# Changing an antibody Fv against an archaeal MoaD/ThiS family protein

Target, a MoaD/ThiS family protein from Archaea: MLVKVRAFAQFREILGKEMDMNIPEGSTVLSLLRSIGASSPAFREQAFAGSGGPNDYILLMINRKRIDPLNDLSILLNEGDELAIFPPVAGG

Starting Fv (heavy chain H: and light chain L:, each numbered sequentially; unprefixed residues are the target's): VH: QVQLVQSGAEVKKPGSSVKVSCKASGGSISNTYWSWVRQAPGQGLEWMGGISDKRQTANYAQKFQGRVTITADESTSTAYMELSSLRSEDTAVYYCARLIPNYGELDFWGQGTLVTVSS VL: DIVMTQSPDSLAVSLGERATINCKSSQSLYDSELGIYLLAWYQQKPGQPPKLLIYWSEFFYSGVPDRFSGSGSGTDFTLTISSLQAEDVAVYYCQQFLRYTRTFGQGTKVEIK

The predicted pose of the binder on its target:
Amino acid sequence: MLVKVRAFAQFREILGKEMDMNIPEGSTVLSLLRSIGASSPAFREQAFAGSGGPNDYILLMINRKRIDPLNDLSILLNEGDELAIFPPVAGG
Amino acid sequence: QVQLVQSGAEVKKPGSSVKVSCKASGGSISNTYWSWVRQAPGQGLEWMGGISDKRQTANYAQKFQGRVTITADESTSTAYMELSSLRSEDTAVYYCARLIPNYGELDFWGQGTLVTVSS
Amino acid sequence: DIVMTQSPDSLAVSLGERATINCKSSQSLYDSELGIYLLAWYQQKPGQPPKLLIYWSEFFYSGVPDRFSGSGSGTDFTLTISSLQAEDVAVYYCQQFLRYTRTFGQGTKVEIK
């Protein structure tokens, strides 16, 4: 199935502004993030904790709606879904 | 859940000053920016200014520069807006609001404080 | 200060029909460091404080119904209600938050036709 990934702030330099990814049916948000990290060591280094999950302060959005990186990573993706990824912003 | 509670309604005479308070309770919002927005009867929203509570740096809309003072007390989670040299056109509901951390939009609003300026 | 201009000033739409509100800024709201547009949309009902609907031109605030959407870039932005409901009768404001200033559009009143 085809999904769109949109990157923001410094993630644009690492991943590009947007890309289409062809992923298996039944993929989750977490499996998509891991696929991105596998193909981009720089993204993995900035976006993931050492345990293999994303840092909990990364801002994630599915179809322009914010999701909780602690509780929502098992959400199943559908054809045409869009994931937006923002790094943490310092200074609050 | 964060709540913003403002001081009560006030009736003021022209030429006087008013100071409105806004206290945050609940939740753990830190490093926030407070904004003050007013609305005259039947009119739109008008941003007055704001303050970074961490840096204690205030910014004001050009229209209010010189008449408004915005302060914040981190220890009490309270912000203040003082408007001086009041005129009848300053009759409005005054709102405080806080920003979503990191991104600058206003997601927590107080209940509003009616300030009536009449002779 | 950045001037925000909304159109129309008022709008009457039949239930279930599309409502479209435009907002224009006096300068670009693009933040090149973040790659976003620093524009928000608010809904205000009588006697209530405003409620945030849309931020960064297109992203949904928590609990906002799917019938609301935002779009636009540069200086031109649009709020769309795809199928107007009775509870959507309100005044809608755009707001810029570039740097330290915040300015609102004059508002657009949405009514049932």

All structures and outcomes here are computed rather than measured, so real binding may differ.

## H:N31T with L:I36F/E58W/F59L

H:N31 in CDR-H1 only grazes the target's G91 and G92, while L:I36 in CDR-L1 rests on F8 and F86. In CDR-L2, L:E58 forms a salt bridge with R6 and lies against R64, near the like-charged E82. L:F59 contacts F8, M61, R64, A84 and F86.

The variant is predicted to bind far worse than the starting design, which remains the current lead. No reliable pose emerges. Removing the charge that pairs with R6 while reshaping two hydrophobic contacts may be too disruptive.

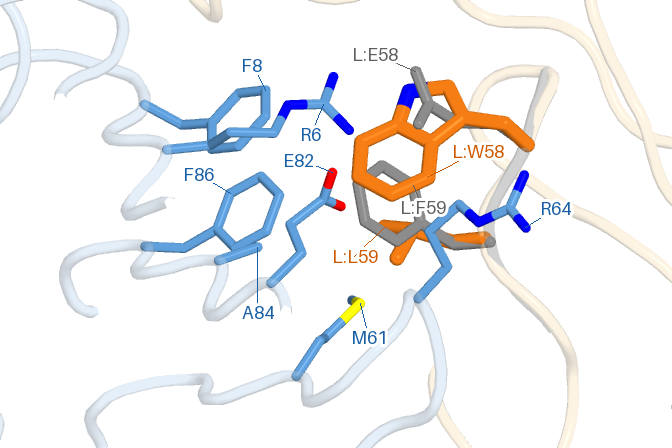
L:F59L and L:E58W overlaid on the earlier pose near R6, M61 and R64, with old side chains gray, new ones orange and target residues blue. These views use one predicted model apiece and draw its polar contacts as dashes; the text counts only contacts that most of the models share.

## L:S32G/F59M/F60M

L:S32 makes a backbone hydrogen bond to R12. Beside L:F59, L:F60 lies against R64 and K65 and pairs its backbone with that of R64.

The result is a large predicted loss, and the model cannot place the antibody with confidence. Flexible methionines may fill the space of two flat rings poorly, and glycine may loosen CDR-L1.

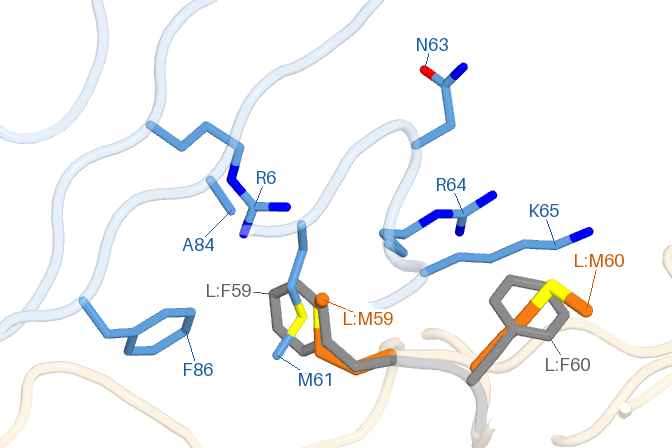
L:F59M and L:F60M overlaid on the earlier pose near M61, R64, K65 and F86.

## H:Y33T/N102M/Y103I

H:Y33 has no stable target contact. In CDR-H3, H:N102 touches V89, and H:Y103 touches both L59 and V89.

This variant is superior by the score and becomes the current lead. H:M102 now meets L59, H:I103 rests against R66, and H:T33 still makes no contact. Nonpolar side chains may suit L59 and the hydrocarbon stem of R66, although no single change can be credited.

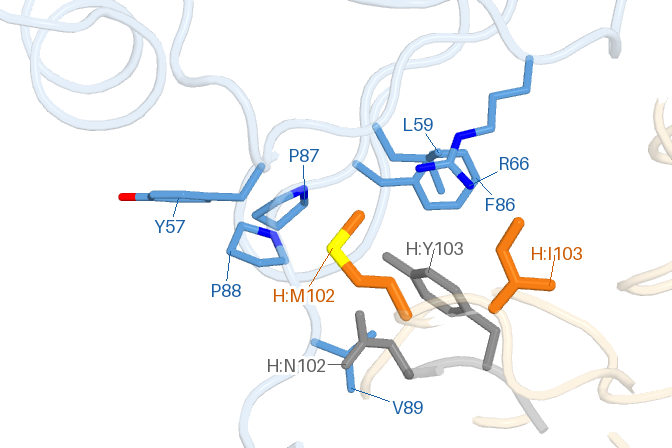
H:N102M and H:Y103I near L59, R66 and V89.

## L:Y55F/F60I

The framework residue L:Y55 leans on M61, and L:F60 covers R64 and K65.

Together these changes are expected to hurt, so they are dropped. L:F55 still reaches M61. L:I60 keeps the backbone bond and the K65 contact, but its side chain no longer lies against R64. A broad ring probably covers the arginine better, though the missing tyrosine hydroxyl could also matter.

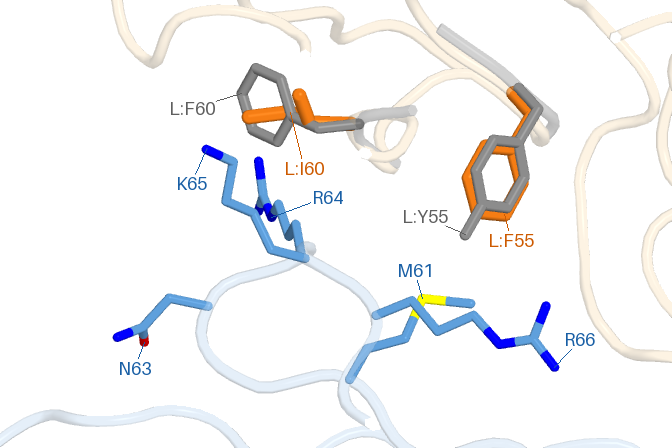
L:F60I and L:Y55F near M61, R64 and K65.

## L:Y55E/E58D

L:Y55 contacts M61, and in the current lead L:E58 forms salt bridges with both R6 and R64.

The pair is predicted to be strongly deleterious, and no dependable pose is found. Aspartate keeps the charge but is one carbon shorter, so it may not reach the arginines. Glutamate at L:55 would also put a charge against nonpolar M61.

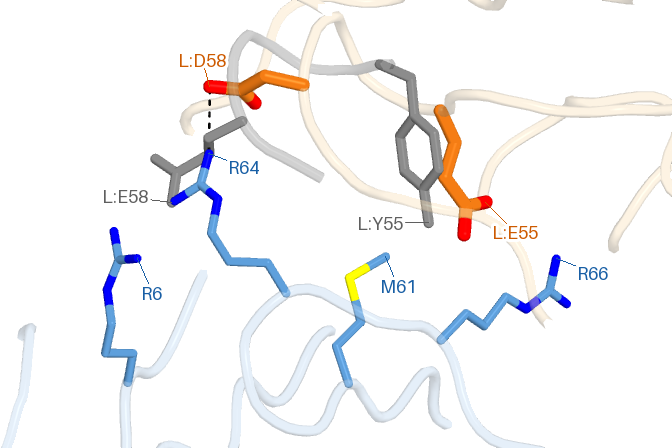
L:E58D and L:Y55E near R6, M61 and R64.

## H:I103T with L:L34D

H:I103 sits against R66, while L:L34 makes a backbone-to-backbone hydrogen bond with A9.

By the score, this variant is far inferior. H:T103 loses steady contact with the target, whereas L:D34 keeps the backbone bond and also touches A9. Both changes make a hydrophobic residue polar, and a partly buried aspartate may pay heavily for shedding water.

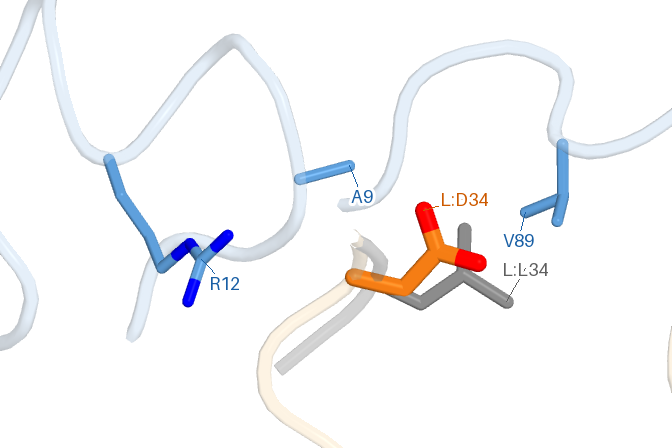
L:L34D near A9, R12 and V89.

## H:S52D/P101E

H:S52 in CDR-H2 makes no lasting target contact, and H:P101 only brushes R66.

The changes bring a predicted gain and join the current lead. Neither new acid contacts the target steadily, but H:I103 now rests on V89. Replacing proline may let CDR-H3 settle differently, and extra negative charge may complement this arginine-rich surface. Both explanations are tentative.

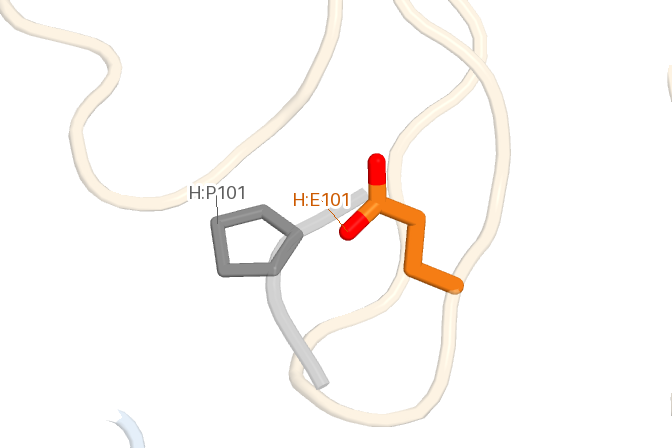
H:P101E with the earlier binder overlaid on the new pose, and no target residue close enough to draw.

## H:I103T/G104R with L:E58H

H:I103 contacts V89, H:G104 lightly touches R66, and L:E58 pairs with R6.

Binding is predicted to be much worse, with no trustworthy pose. Histidine gives up the negative charge facing R6, arginine brings a positive charge near R66, and threonine offers V89 less nonpolar surface. Any of these could contribute.

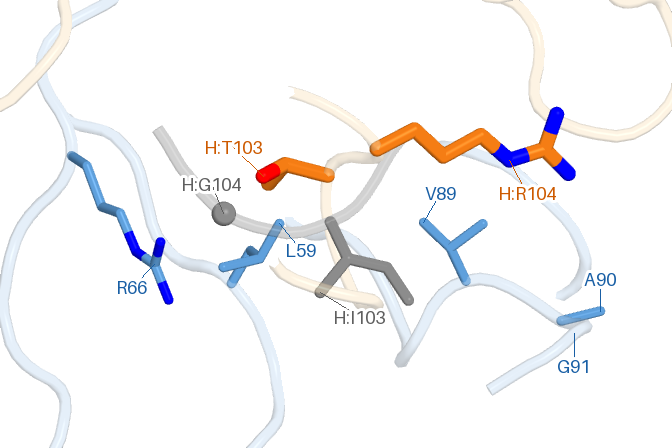
H:I103T and H:G104R near L59, R66 and V89.

## H:I103K with L:Y30Q/I36L/W56F

H:I103 lies on V89, and L:Y30 hydrogen-bonds to R12. L:I36 contacts F8 and F86, while L:W56 spans L59, M61 and F86.

A large predicted loss leaves the current lead in place. L:L36 preserves its contacts, but H:K103 hardly reaches V89, and L:Q30 and L:F56 both disengage. The backbone bonds from L:S32 and L:E33 to R12 vanish too. This suggests that tyrosine helps position R12 and that phenylalanine is too small to replace the tryptophan.

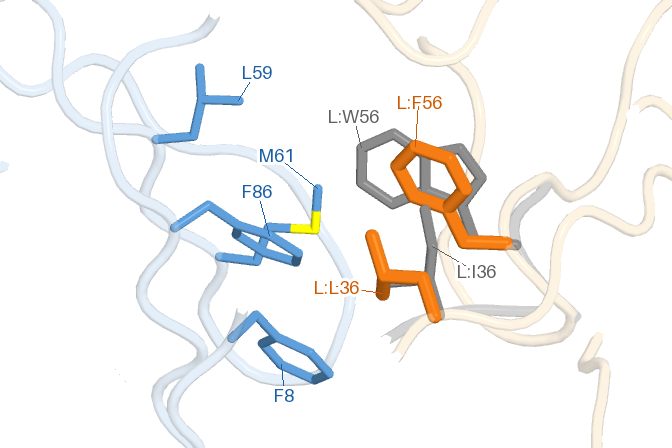
L:I36L and L:W56F near F8, L59, M61 and F86.

## L:S32P/E33V/E58D

L:S32 and L:E33 both hold R12 through backbone hydrogen bonds, and L:E58 bridges to R6.

This combination is expected to hurt badly, and its pose is uncertain. Proline and branched valine restrict the backbone and may distort the loop around R12. The shorter acid at L:58 is again a suspect, though it is never tested alone.

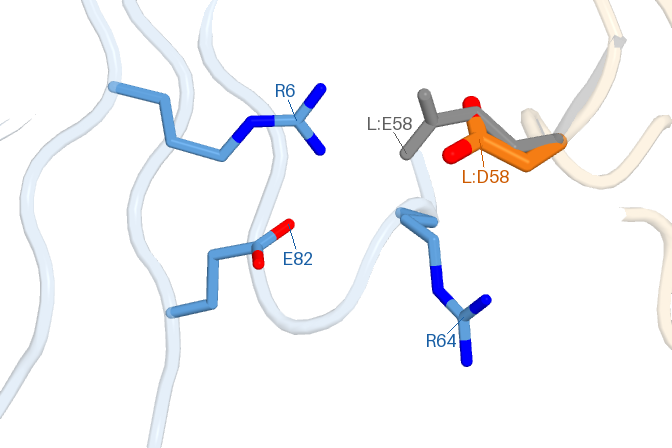
L:E58D overlaid on the earlier pose near R6, R64 and E82.

## H:M102G with L:L34M/I36V/F60W

H:M102 has no steady contact in the current lead. L:L34 bonds to the backbone of A9, L:I36 touches F8 and F86, and L:F60 lies along R64 and K65.

The variant is predicted to bind better and takes over as the current lead. L:M34 keeps the A9 bond and adds packing against F86 and V89. L:V36 and L:W60 retain their predecessors' contacts, H:G102 makes none, and L:F59 loses touch with A84. Methionine's longer reach into the hydrophobic patch is a plausible reason, but its effect is not isolated.

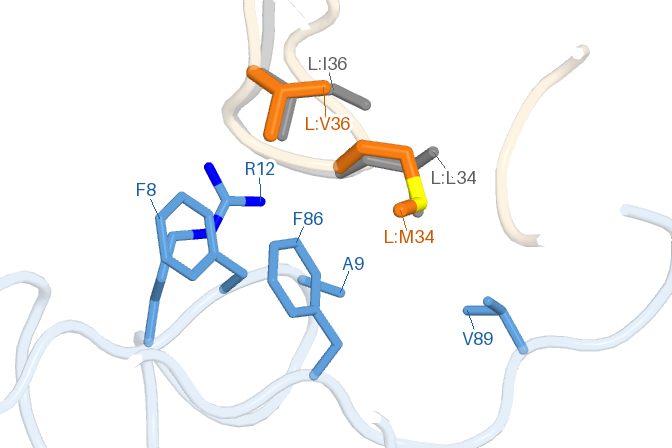
L:L34M and L:I36V near F8, A9, F86 and V89.

## H:T32Y/R55L

Neither H:T32 in CDR-H1 nor H:R55 in CDR-H2 engages the target steadily.

The variant is inferior by the score and is set aside. The new residues form no stable contacts either, so the interface does not explain the difference.

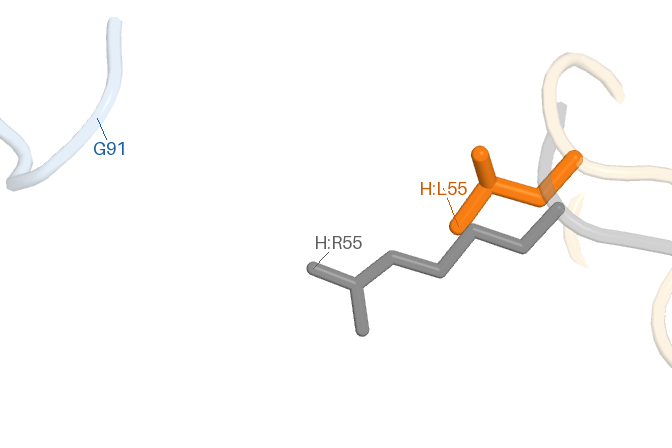
H:R55L near G91.

## L:Y61G/L98G

L:Y61 in CDR-L2 and L:L98 in CDR-L3 both lack persistent target contacts.

Trimming them to glycine is predicted to be neutral, and the current lead is kept. The glycines also make no contact, consistent with these side chains contributing little to the interface.

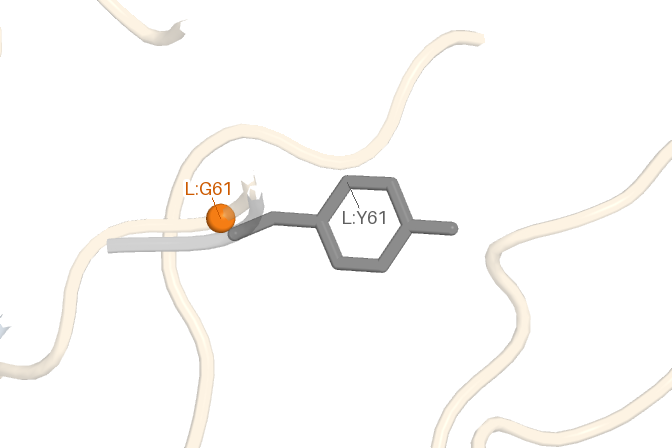
L:Y61G, with no target residue close enough to draw.

## L:S32D/E33D

These neighboring CDR-L1 residues each make a backbone hydrogen bond to R12.

The double change is predicted to be deleterious and is not kept. Both bonds survive, but neither aspartate forms a salt bridge with R12, and H:I103 loses its V89 contact. The cause is unclear, although a small shift in the pose could be involved.

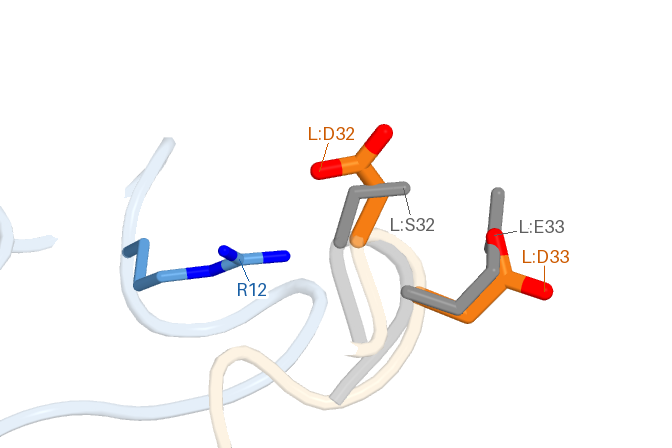
L:E33D and L:S32D near R12.

## H:G104F with L:Y55Q/F59Y

H:G104 skims R66, L:Y55 contacts M61, and L:F59 now rests on M61 and R64.

This variant is predicted to bind far worse, and no convincing pose is obtained. Phenylalanine may crowd the space that glycine leaves, while the light-chain changes both add polarity around M61.

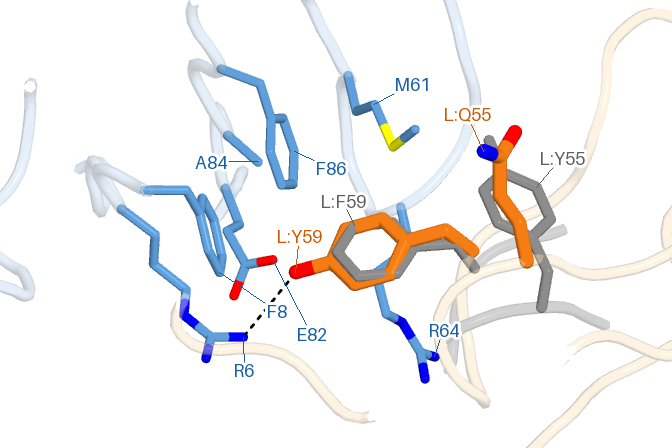
L:F59Y and L:Y55Q near F8, M61, R64 and F86.

## The best design

The best design carries H:Y33T/S52D/P101E/N102G/Y103I and L:L34M/I36V/F60W. It is far superior to the start by the score, and its modelled interface is confident.

Its sequence: VH: QVQLVQSGAEVKKPGSSVKVSCKASGGSISNTTWSWVRQAPGQGLEWMGGIDDKRQTANYAQKFQGRVTITADESTSTAYMELSSLRSEDTAVYYCARLIEGIGELDFWGQGTLVTVSS VL: DIVMTQSPDSLAVSLGERATINCKSSQSLYDSEMGVYLLAWYQQKPGQPPKLLIYWSEFWYSGVPDRFSGSGSGTDFTLTISSLQAEDVAVYYCQQFLRYTRTFGQGTKVEIK

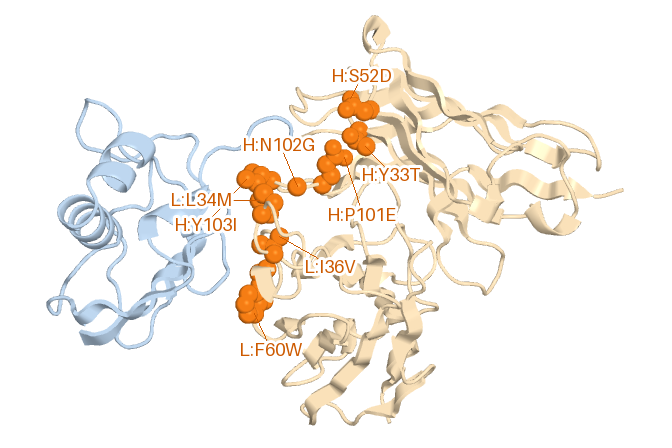
The whole final complex, with the target pale blue, the binder pale orange and side chains that differ from the start as orange spheres.

## What this target wants

The predictions favor an interface carried mainly by the light chain, with nonpolar side chains covering F8, L59, M61, F86 and V89. That means methionine at L:34, a compact hydrophobe such as valine at L:36, tyrosine at L:55, tryptophan at L:56 and phenylalanine at L:59. The heavy chain adds H:I103 on V89 and H:E105 against R66.

Around this patch, the target's basic residues need well-placed partners. The models favor glutamate at L:58 for R6, L:D66 for K65, and an aromatic ring at L:60 along R64 and K65. R12 is held by L:Y30 and the backbone of L:S32 and L:E33, while backbone bonds from L:34 to A9 and from L:60 to R64 anchor the loops.

Because changes always come in groups, the warnings about single positions are inferences. The predictions argue against shortening or neutralizing L:E58, replacing the rings at L:55, L:56 or L:59, putting polar residues at L:34 or H:103, enlarging H:G104, and altering the CDR-L1 residues that hold R12.